The target was an orphan protein from Shewanellaceae, possibly a single domain of it: MRLPFYAALITIAISLLAGNATAHQQKEAYTSIVFNQRSGMLEIQHRFYLHDAEHAAQRVIDKNADLIGDPVSREAFAYYAISTFSMQNKQQQPLTLSYVGTELQGKYLWVYQETPISVDMEGFYLKMTALQELWSEQTNHINVERNKRVTSVRLHITDAWQYIGVPKTSE

The starting antibody Fv, numbered sequentially along each chain (H: heavy, L: light; target residues have no prefix): VH: EVQLLESGGGLVQPGGSLRLSCAASGFPFGYFRMSWVRQAPGKGLEWVSAITLIRGKTYYADSVKGRFTISRDNSKNTLYLQMNSLRDEDTAVYYCAKPPGNGADGDDLDWGQGTLVTVSS VL: DIQMTQSPSSLSASVGDRVTITCQASQDISDYLNWYQQRPGKAPKLLIFEADQLATGVPSRFSGSGSGTDFTFTISSLQPEDIATYYCQQDKGNGDTFGQGTKLEIK

In silico complex, binder last:
Amino acid sequence: MRLPFYAALITIAISLLAGNATAHQQKEAYTSIVFNQRSGMLEIQHRFYLHDAEHAAQRVIDKNADLIGDPVSREAFAYYAISTFSMQNKQQQPLTLSYVGTELQGKYLWVYQETPISVDMEGFYLKMTALQELWSEQTNHINVERNKRVTSVRLHITDAWQYIGVPKTSE
Amino acid sequence: EVQLLESGGGLVQPGGSLRLSCAASGFPFGYFRMSWVRQAPGKGLEWVSAITLIRGKTYYADSVKGRFTISRDNSKNTLYLQMNSLRDEDTAVYYCAKPPGNGADGDDLDWGQGTLVTVSS
Amino acid sequence: DIQMTQSPSSLSASVGDRVTITCQASQDISDYLNWYQQRPGKAPKLLIFEADQLATGVPSRFSGSGSGTDFTFTISSLQPEDIATYYCQQDKGNGDTFGQGTKLEIK
Repeated sequence: MRLPFYAALITIAISLLAGNATAHQQKEAYTSIVFNQRSGMLEIQHRFYLHDAEHAAQRVIDKNADLIGDPVSREAFAYYAISTFSMQNKQQQPLTLSYVGTELQGKYLWVYQETPISVDMEGFYLKMTALQELWSEQTNHINVERNKRVTSVRLHITDAWQYIGVPKTSE
Repeated sequence: EVQLLESGGGLVQPGGSLRLSCAASGFPFGYFRMSWVRQAPGKGLEWVSAITLIRGKTYYADSVKGRFTISRDNSKNTLYLQMNSLRDEDTAVYYCAKPPGNGADGDDLDWGQGTLVTVSS
Repeated sequence: DIQMTQSPSSLSASVGDRVTITCQASQDISDYLNWYQQRPGKAPKLLIFEADQLATGVPSRFSGSGSGTDFTFTISSLQPEDIATYYCQQDKGNGDTFGQGTKLEIK
């Protein structure tokens, strides 16, 4: 039952940071990274505009891709998308991210990953290049949320690995 | 940066066989449709074959169907073209191609440099 | 297979001229059309994809337009380095078929 929990967390986080973005202007995607202390997991939630995702899948994955009607097509896009997202710890060592699943919700396709929370997660190096190899204008927004505080970055095709700090709990 | 590096071309007699390889990097190779394109000396570009991810489907130009086999090894980021029963008209430079798109700079390539196959008695 | 008919097959123009090449598909290919440049002795290079999207690093004198079955490639002011053969390619169908090519010369 993890998907319902992920969907609820994503909706809150993304609404806070994407509220003024013209989300219907094409070539944007949103990734929310949320600390879930109940599960002990860092939850990673990618939101793609469904029309953009299907257009991309048809152009670069398979011309017959159907993200609405074909679960195999959704899984192909999901594996493509997670292959373009990477996280490293402060020592630049890769984090192992587990694929959880996908969800269609309205005009969006959600792709979910997770990894265990460790005690010294103070920041990450991130890379998110999904759809940028097709459209150079693609902007990938990243939000990191802990204890209702959010840190954000925007990644364009010219960006390399970007460091993002995790919001402090108390100091 | 995208790189596509073809190899395996050479001189072969009619009826012979060759296997072409294409080493790929700089993009999510295992999830992309990949293609072979050829150009005979002094001639135009001709699409040869493609392979897609979903259900592993393969497609061939009529001129090569039954003689050529496209395949991929995603663990090695490598595309292959097995060419059997070669004919004089198969003489061409063979290119490995990914789907067109924009890279971060103008040096990214959608095609490799090509490898020459010469079929001659 | 979708057939691509490219016109003209050869073209001679002066530096500074506006050059136009057309490509017609045998069926509706939406915007799934690409334009390539091949200079003598070189591998082909992508100029335009999705009918009108200029590839990164390609000069702005190059442009493309059209959708459906009729497509146009334009060089707004011909330069000496534009001597090449130009190809359209559809990538809608199962095969990625090319037009016959247009050989462009400076006169």

All structures and outcomes here were computed rather than measured, so every effect on binding is a prediction.

With H:T52S + L:G93S, predicted binding was about unchanged. In CDR-H2, threonine had hydrogen-bonded to D62 and the backbone of I61. Serine kept the D62 bond, and neighboring H:L53 took up a backbone bond to I61, which may have offset the loss. In CDR-L3, position 93 bonded to K63 through its backbone with either residue. The starting Fv remained the working design.

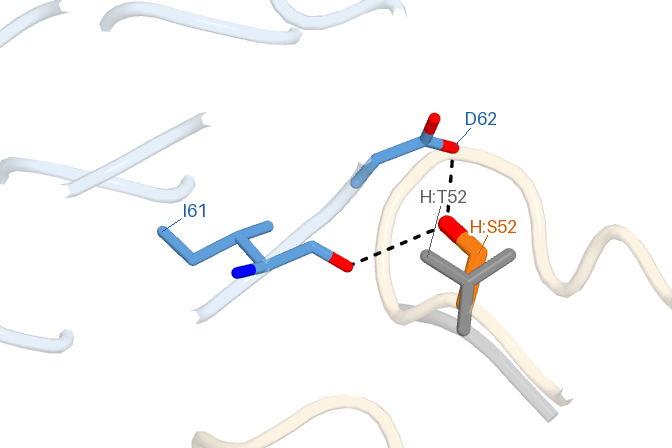
H:T52S beside target I61 and D62, with the old side chain gray, the new one orange and target residues blue. Throughout, dashed lines are the polar contacts of just the one model drawn; only those that persist from model to model count as bonds in the text.

H:I54Y + L:G95Y was predicted to bind far worse, and the model could not place the variant reliably. H:I54 in CDR-H2 had nestled among I61, D62, A65, S73 and A76, while L:G95 in CDR-L3 had only grazed K63. Either site may have lacked room for an aromatic ring. Neither edit was kept.

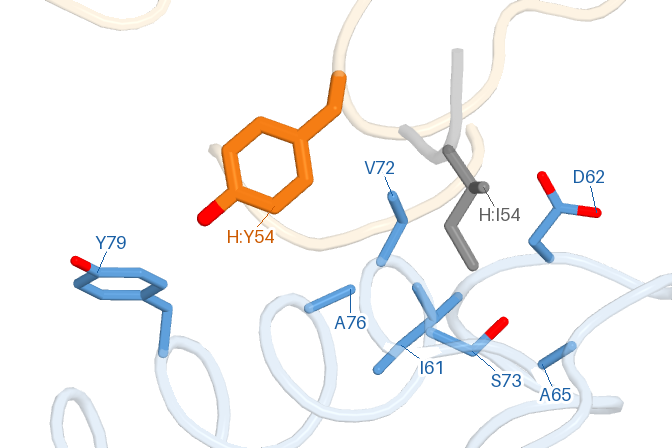
H:I54Y laid onto the earlier design's pose, among target I61, D62, A65, V72, S73, A76 and Y79.

The calculation strongly disfavored H:Y31D + H:R55L + H:N102R, which gave no dependable binding pose. H:Y31 in CDR-H1 had rested against Y79, Y80 and S83. H:R55 in CDR-H2 had formed a salt bridge with D70 and touched V72, and H:N102 in CDR-H3 had made backbone bonds with E133 and L134. Putting a charge against aromatic rings and removing a salt bridge were both plausible costs, but the edits could not be judged separately.

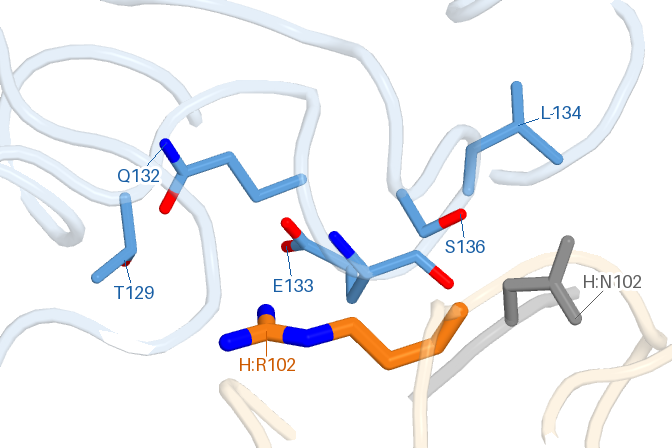
H:N102R laid onto the earlier design's pose, near target T129, Q132, E133, L134 and S136.

H:Y31F + H:I54Y + H:A104F was also far less likely to bind, by the model, and its placement was uncertain. Position 31 lost only a hydroxyl, whereas rings replaced the closely surrounded H:I54 and the small CDR-H3 alanine that had touched I157. A second poor result with H:I54Y suggested crowding there, without isolating it.

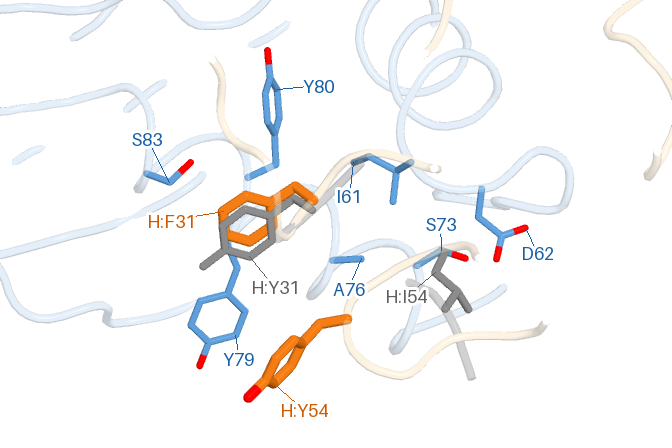
H:I54Y and H:Y31F laid onto the earlier design's pose, with target I61, D62, S73, A76, Y79, Y80 and S83.

H:F32Y + H:N102L was predicted to be harmless, with no clear gain. In CDR-H1, tyrosine retained the phenylalanine's contacts with V60 and Y80 and added a hydrogen bond to E133. Leucine spread across E133, L134, W135, S136 and I157, but the backbone bond to L134 disappeared, as did the contact between H:P28 and Y80. Gains and losses apparently balanced, and the working design stayed as it was.

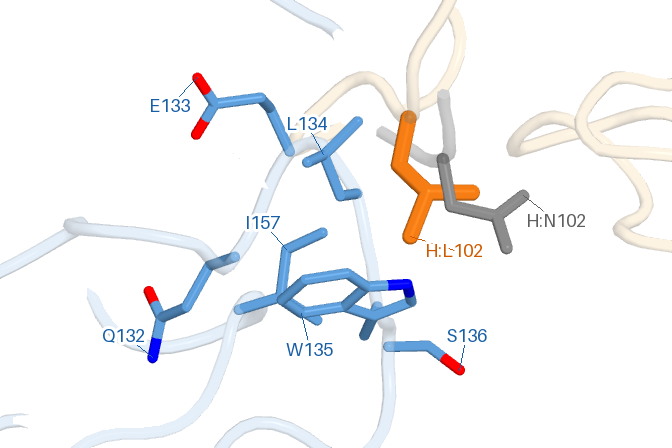
H:N102L with target Q132, E133, L134, W135, S136 and I157.

With H:N102L alone, the modelled interface deteriorated. Leucine kept the E133 backbone bond and the S136 contact, but gave up the L134 bond without gaining wider packing. H:P28 also lost Y80, and H:Y31 lost S83. Comparison with the previous variant suggested that H:F32Y had compensated for the leucine on this background.

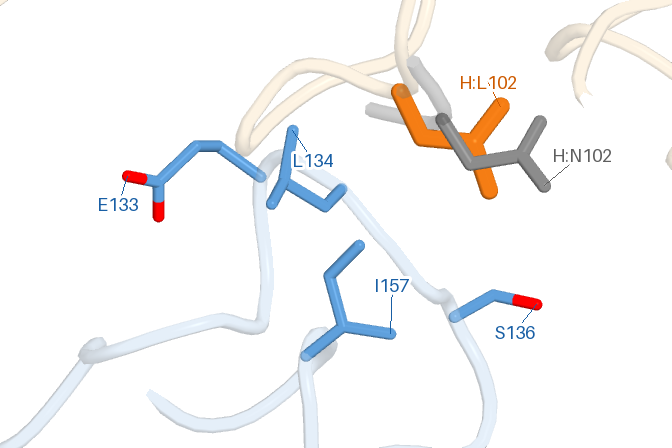
H:N102L with target E133, L134, S136 and I157.

H:P99W + H:A104N was predicted to be very harmful, and no trustworthy complex emerged. These CDR-H3 residues had made small, nonpolar contacts, proline with V60 and alanine with I157. Tryptophan could have crowded V60 or altered the loop's shape, and a polar amide was probably a poor partner for isoleucine.

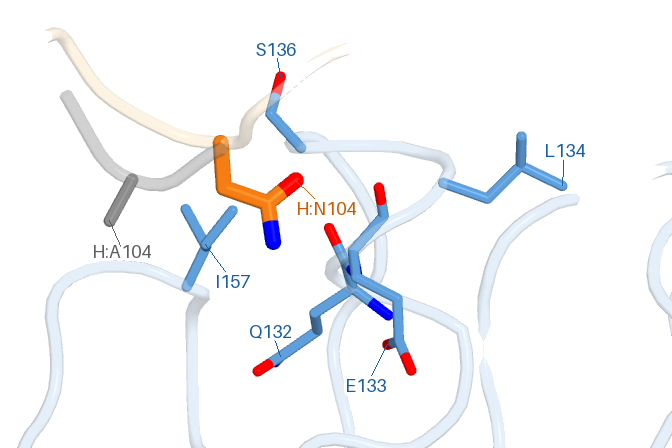
H:A104N laid onto the earlier design's pose, near target Q132, E133, L134, S136 and I157.

H:P28S + H:P100D + L:D91G was predicted to bind worse. In CDR-H1, serine exchanged the proline's Y80 contact for hydrogen bonds to E133. In CDR-H3, position 100 went from brushing L134 to bonding R59 through its backbone. Glycine in CDR-L3 preserved a backbone bond to K63 but removed the salt bridge with R59. H:F32 also lost Y80, H:L53 lost A76 and L:Y32 lost R59. The new bonds seemingly did not repay the lost packing and charge pairing.

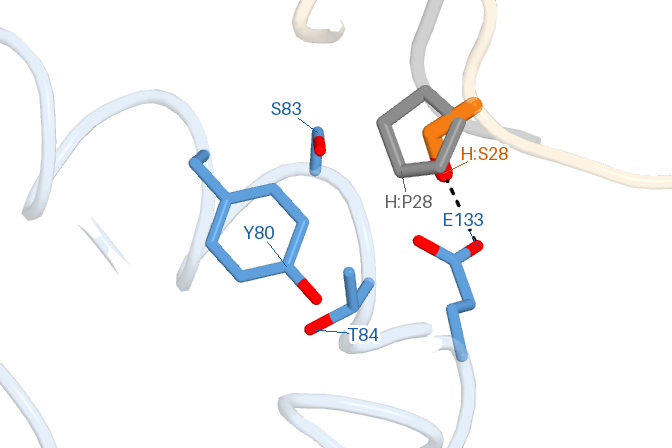
H:P28S with target Y80, S83, T84 and E133.

The modelled interface deteriorated sharply with H:P28A + H:Y31W. Alanine made no lasting contact where proline had met Y80, and tryptophan reached only Y79, losing Y80 and S83. The H:F32 contact with Y80, the H:L53 contact with A76 and the H:T52 bond to D62 went too. The larger ring may have pushed CDR-H1 and CDR-H2 away from the target, though the proline's removal could have contributed.

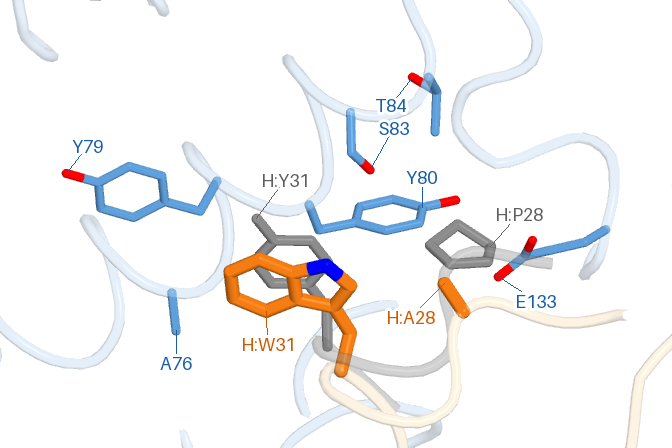
H:Y31W and H:P28A with target A76, Y79, Y80, S83, T84 and E133.

L:D52S made little difference to the prediction. This CDR-L2 position had no persistent target contact as aspartate or serine, so removing its charge probably mattered little. The edit was not carried forward.

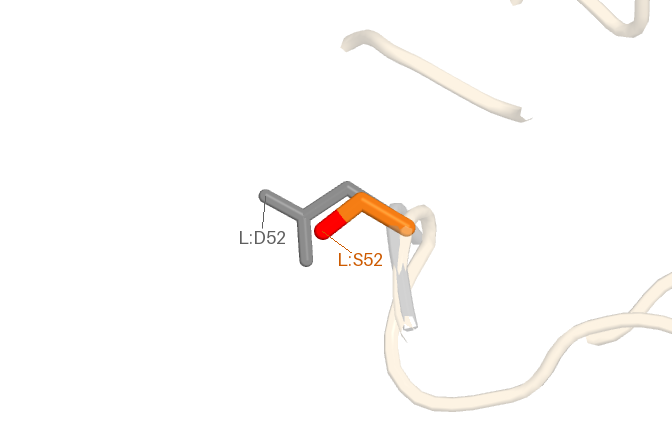
L:D52S, with no target residue close enough to be drawn.

H:Y31T + H:P100A + H:A104I was predicted to bind better. The compact threonine still met Y79 and Y80, though no longer S83. Alanine, which unlike proline has a backbone NH, made a backbone bond to R59. Isoleucine kept the I157 contact and extended to E133. Nearby, framework residue L:F49 took over from L:Y32 against R59, and L:D91 gained a salt bridge with K63, while H:N102 lost its S136 packing and a backbone bond with E133. No edit could be credited alone, and all three entered the working design.

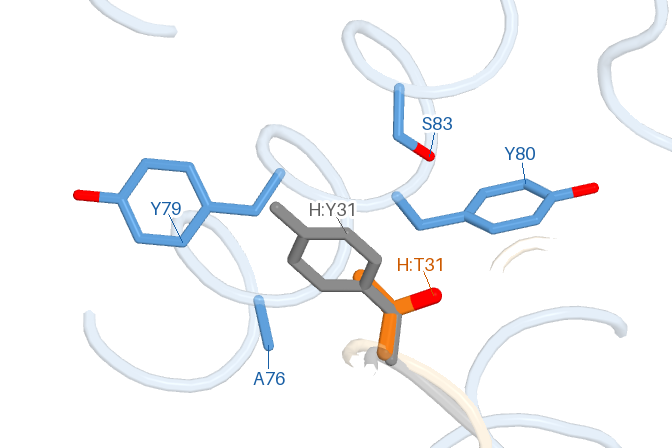
H:Y31T with target A76, Y79, Y80 and S83.

On this new background, the calculation favored L:G93S. Glycine and serine both only skimmed K63, so the contacts did not explain the gain. Serine may have restricted the flexibility of CDR-L3. The edit, which had brought no net change alongside H:T52S on the starting Fv, joined the working design.

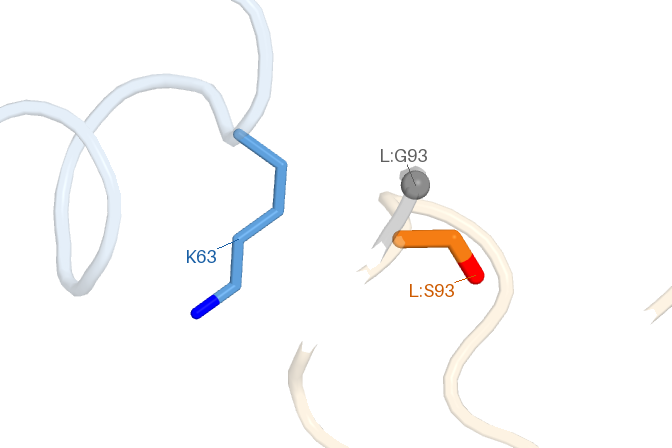
L:G93S beside target K63.

When H:F32Y + H:N102L was applied to this working design, the modelled interface improved. Tyrosine stayed against V60 and hydrogen-bonded to E133, but lost Y80. Asparagine had bonded to S136 and the backbone of E133; leucine instead lay against R59, V60, E133 and L134, a largely nonpolar setting. The flanking glycines supplied backbone bonds, H:G101 to R59 and H:G103 with E133, although H:P28 lost Y80 and H:P99 lost V60. The intervening edits had perhaps let CDR-H3 seat the leucine differently, since this pair had earlier been neutral. Both edits were kept.

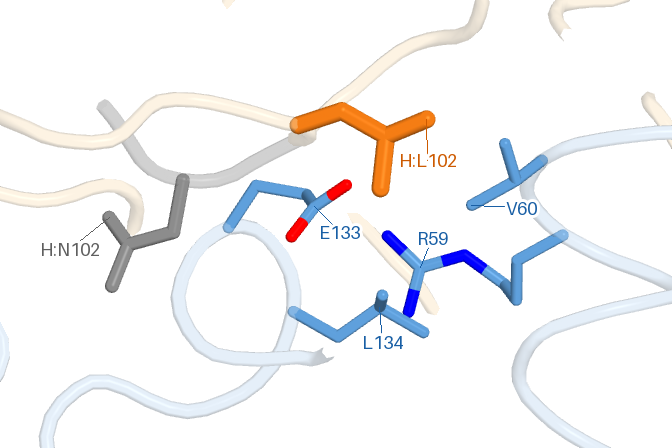
H:N102L, with the old binder laid onto the new pose, among target R59, V60, E133 and L134.

H:P28K + H:I104Y was less likely to bind, by the model. Proline had only brushed Y80, S83 and T84, whereas lysine touched S83 and bonded to its backbone. Tyrosine added Q132 and E133 to the existing I157 contact. The added contacts did not account for the decline. Lost proline rigidity, ring bulk or the new approach of H:R33 to the like-charged K63 were possible causes. The working design was retained.

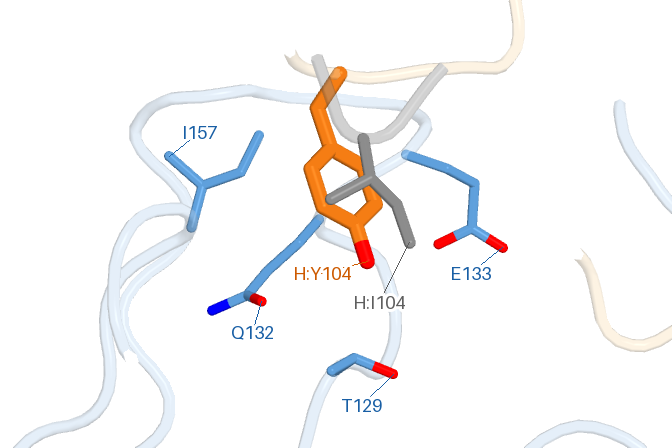
H:I104Y with target T129, Q132, E133 and I157.

L:Y32G was predicted to be harmless. This CDR-L1 tyrosine had only marginal contact with Q58 and K63 by then, and glycine had no lasting contact. The ring appeared dispensable, but its removal brought no gain and was not kept.

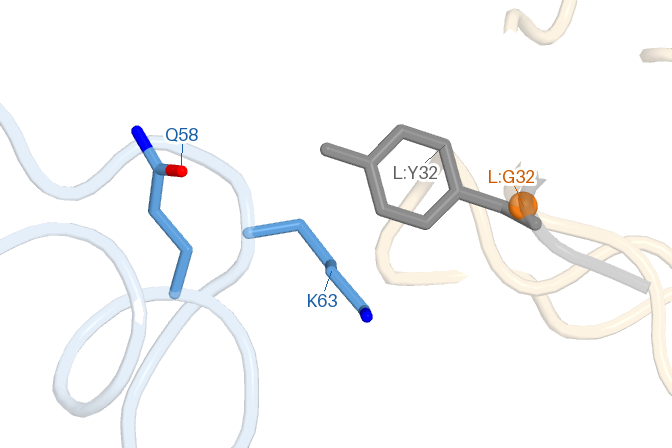
L:Y32G near target Q58 and K63.

The best design carried H:Y31T + H:F32Y + H:P100A + H:N102L + H:A104I + L:G93S. It had a confidently modelled interface and was predicted to bind far better than the start.

Its sequence: VH: EVQLLESGGGLVQPGGSLRLSCAASGFPFGTYRMSWVRQAPGKGLEWVSAITLIRGKTYYADSVKGRFTISRDNSKNTLYLQMNSLRDEDTAVYYCAKPAGLGIDGDDLDWGQGTLVTVSS VL: DIQMTQSPSSLSASVGDRVTITCQASQDISDYLNWYQQRPGKAPKLLIFEADQLATGVPSRFSGSGSGTDFTFTISSLQPEDIATYYCQQDKSNGDTFGQGTKLEIK

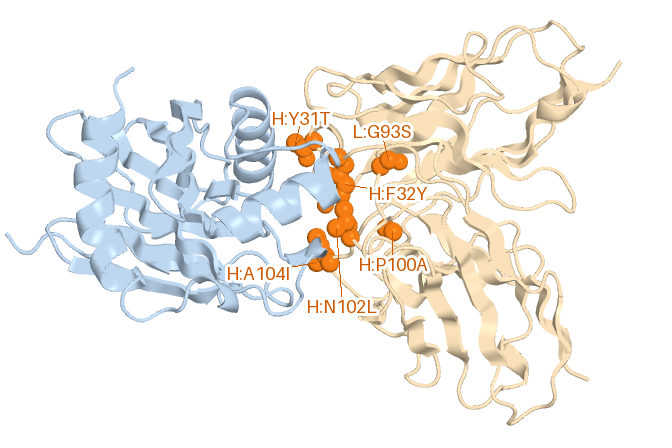
The whole final complex, with the target pale blue, the binder pale orange and side chains that differ from the start as orange spheres.

The predictions favored compact side chains against the target's helices: H:T31 at Y79 and Y80, and aliphatic H:L53 and H:I54 around I61 and A76. In CDR-H3 they favored H:I104 against I157 and H:L102 against V60 and L134, with backbone bonds from the neighboring residues to R59 and E133. The leucine was favored only in company with H:Y32, whose hydroxyl bonded to E133, and on the already edited background. Serine was preferred to glycine at L:93 once the first heavy-chain edits were in place.

The best model also paired the target's charges, with L:E50 at R59, L:D91 at K63 and H:R55 at D70. Small polar side chains at H:T52 and L:N94 hydrogen-bonded to D62, and the backbone of H:R33 bonded with V60.

The calculations argued against aromatic rings at H:54, H:99, H:104 and L:95, tryptophan or aspartate at H:31, replacing H:P28, and removing the charge of H:R55 or L:D91. Each of these warnings came from combined edits, so none was established for a single position.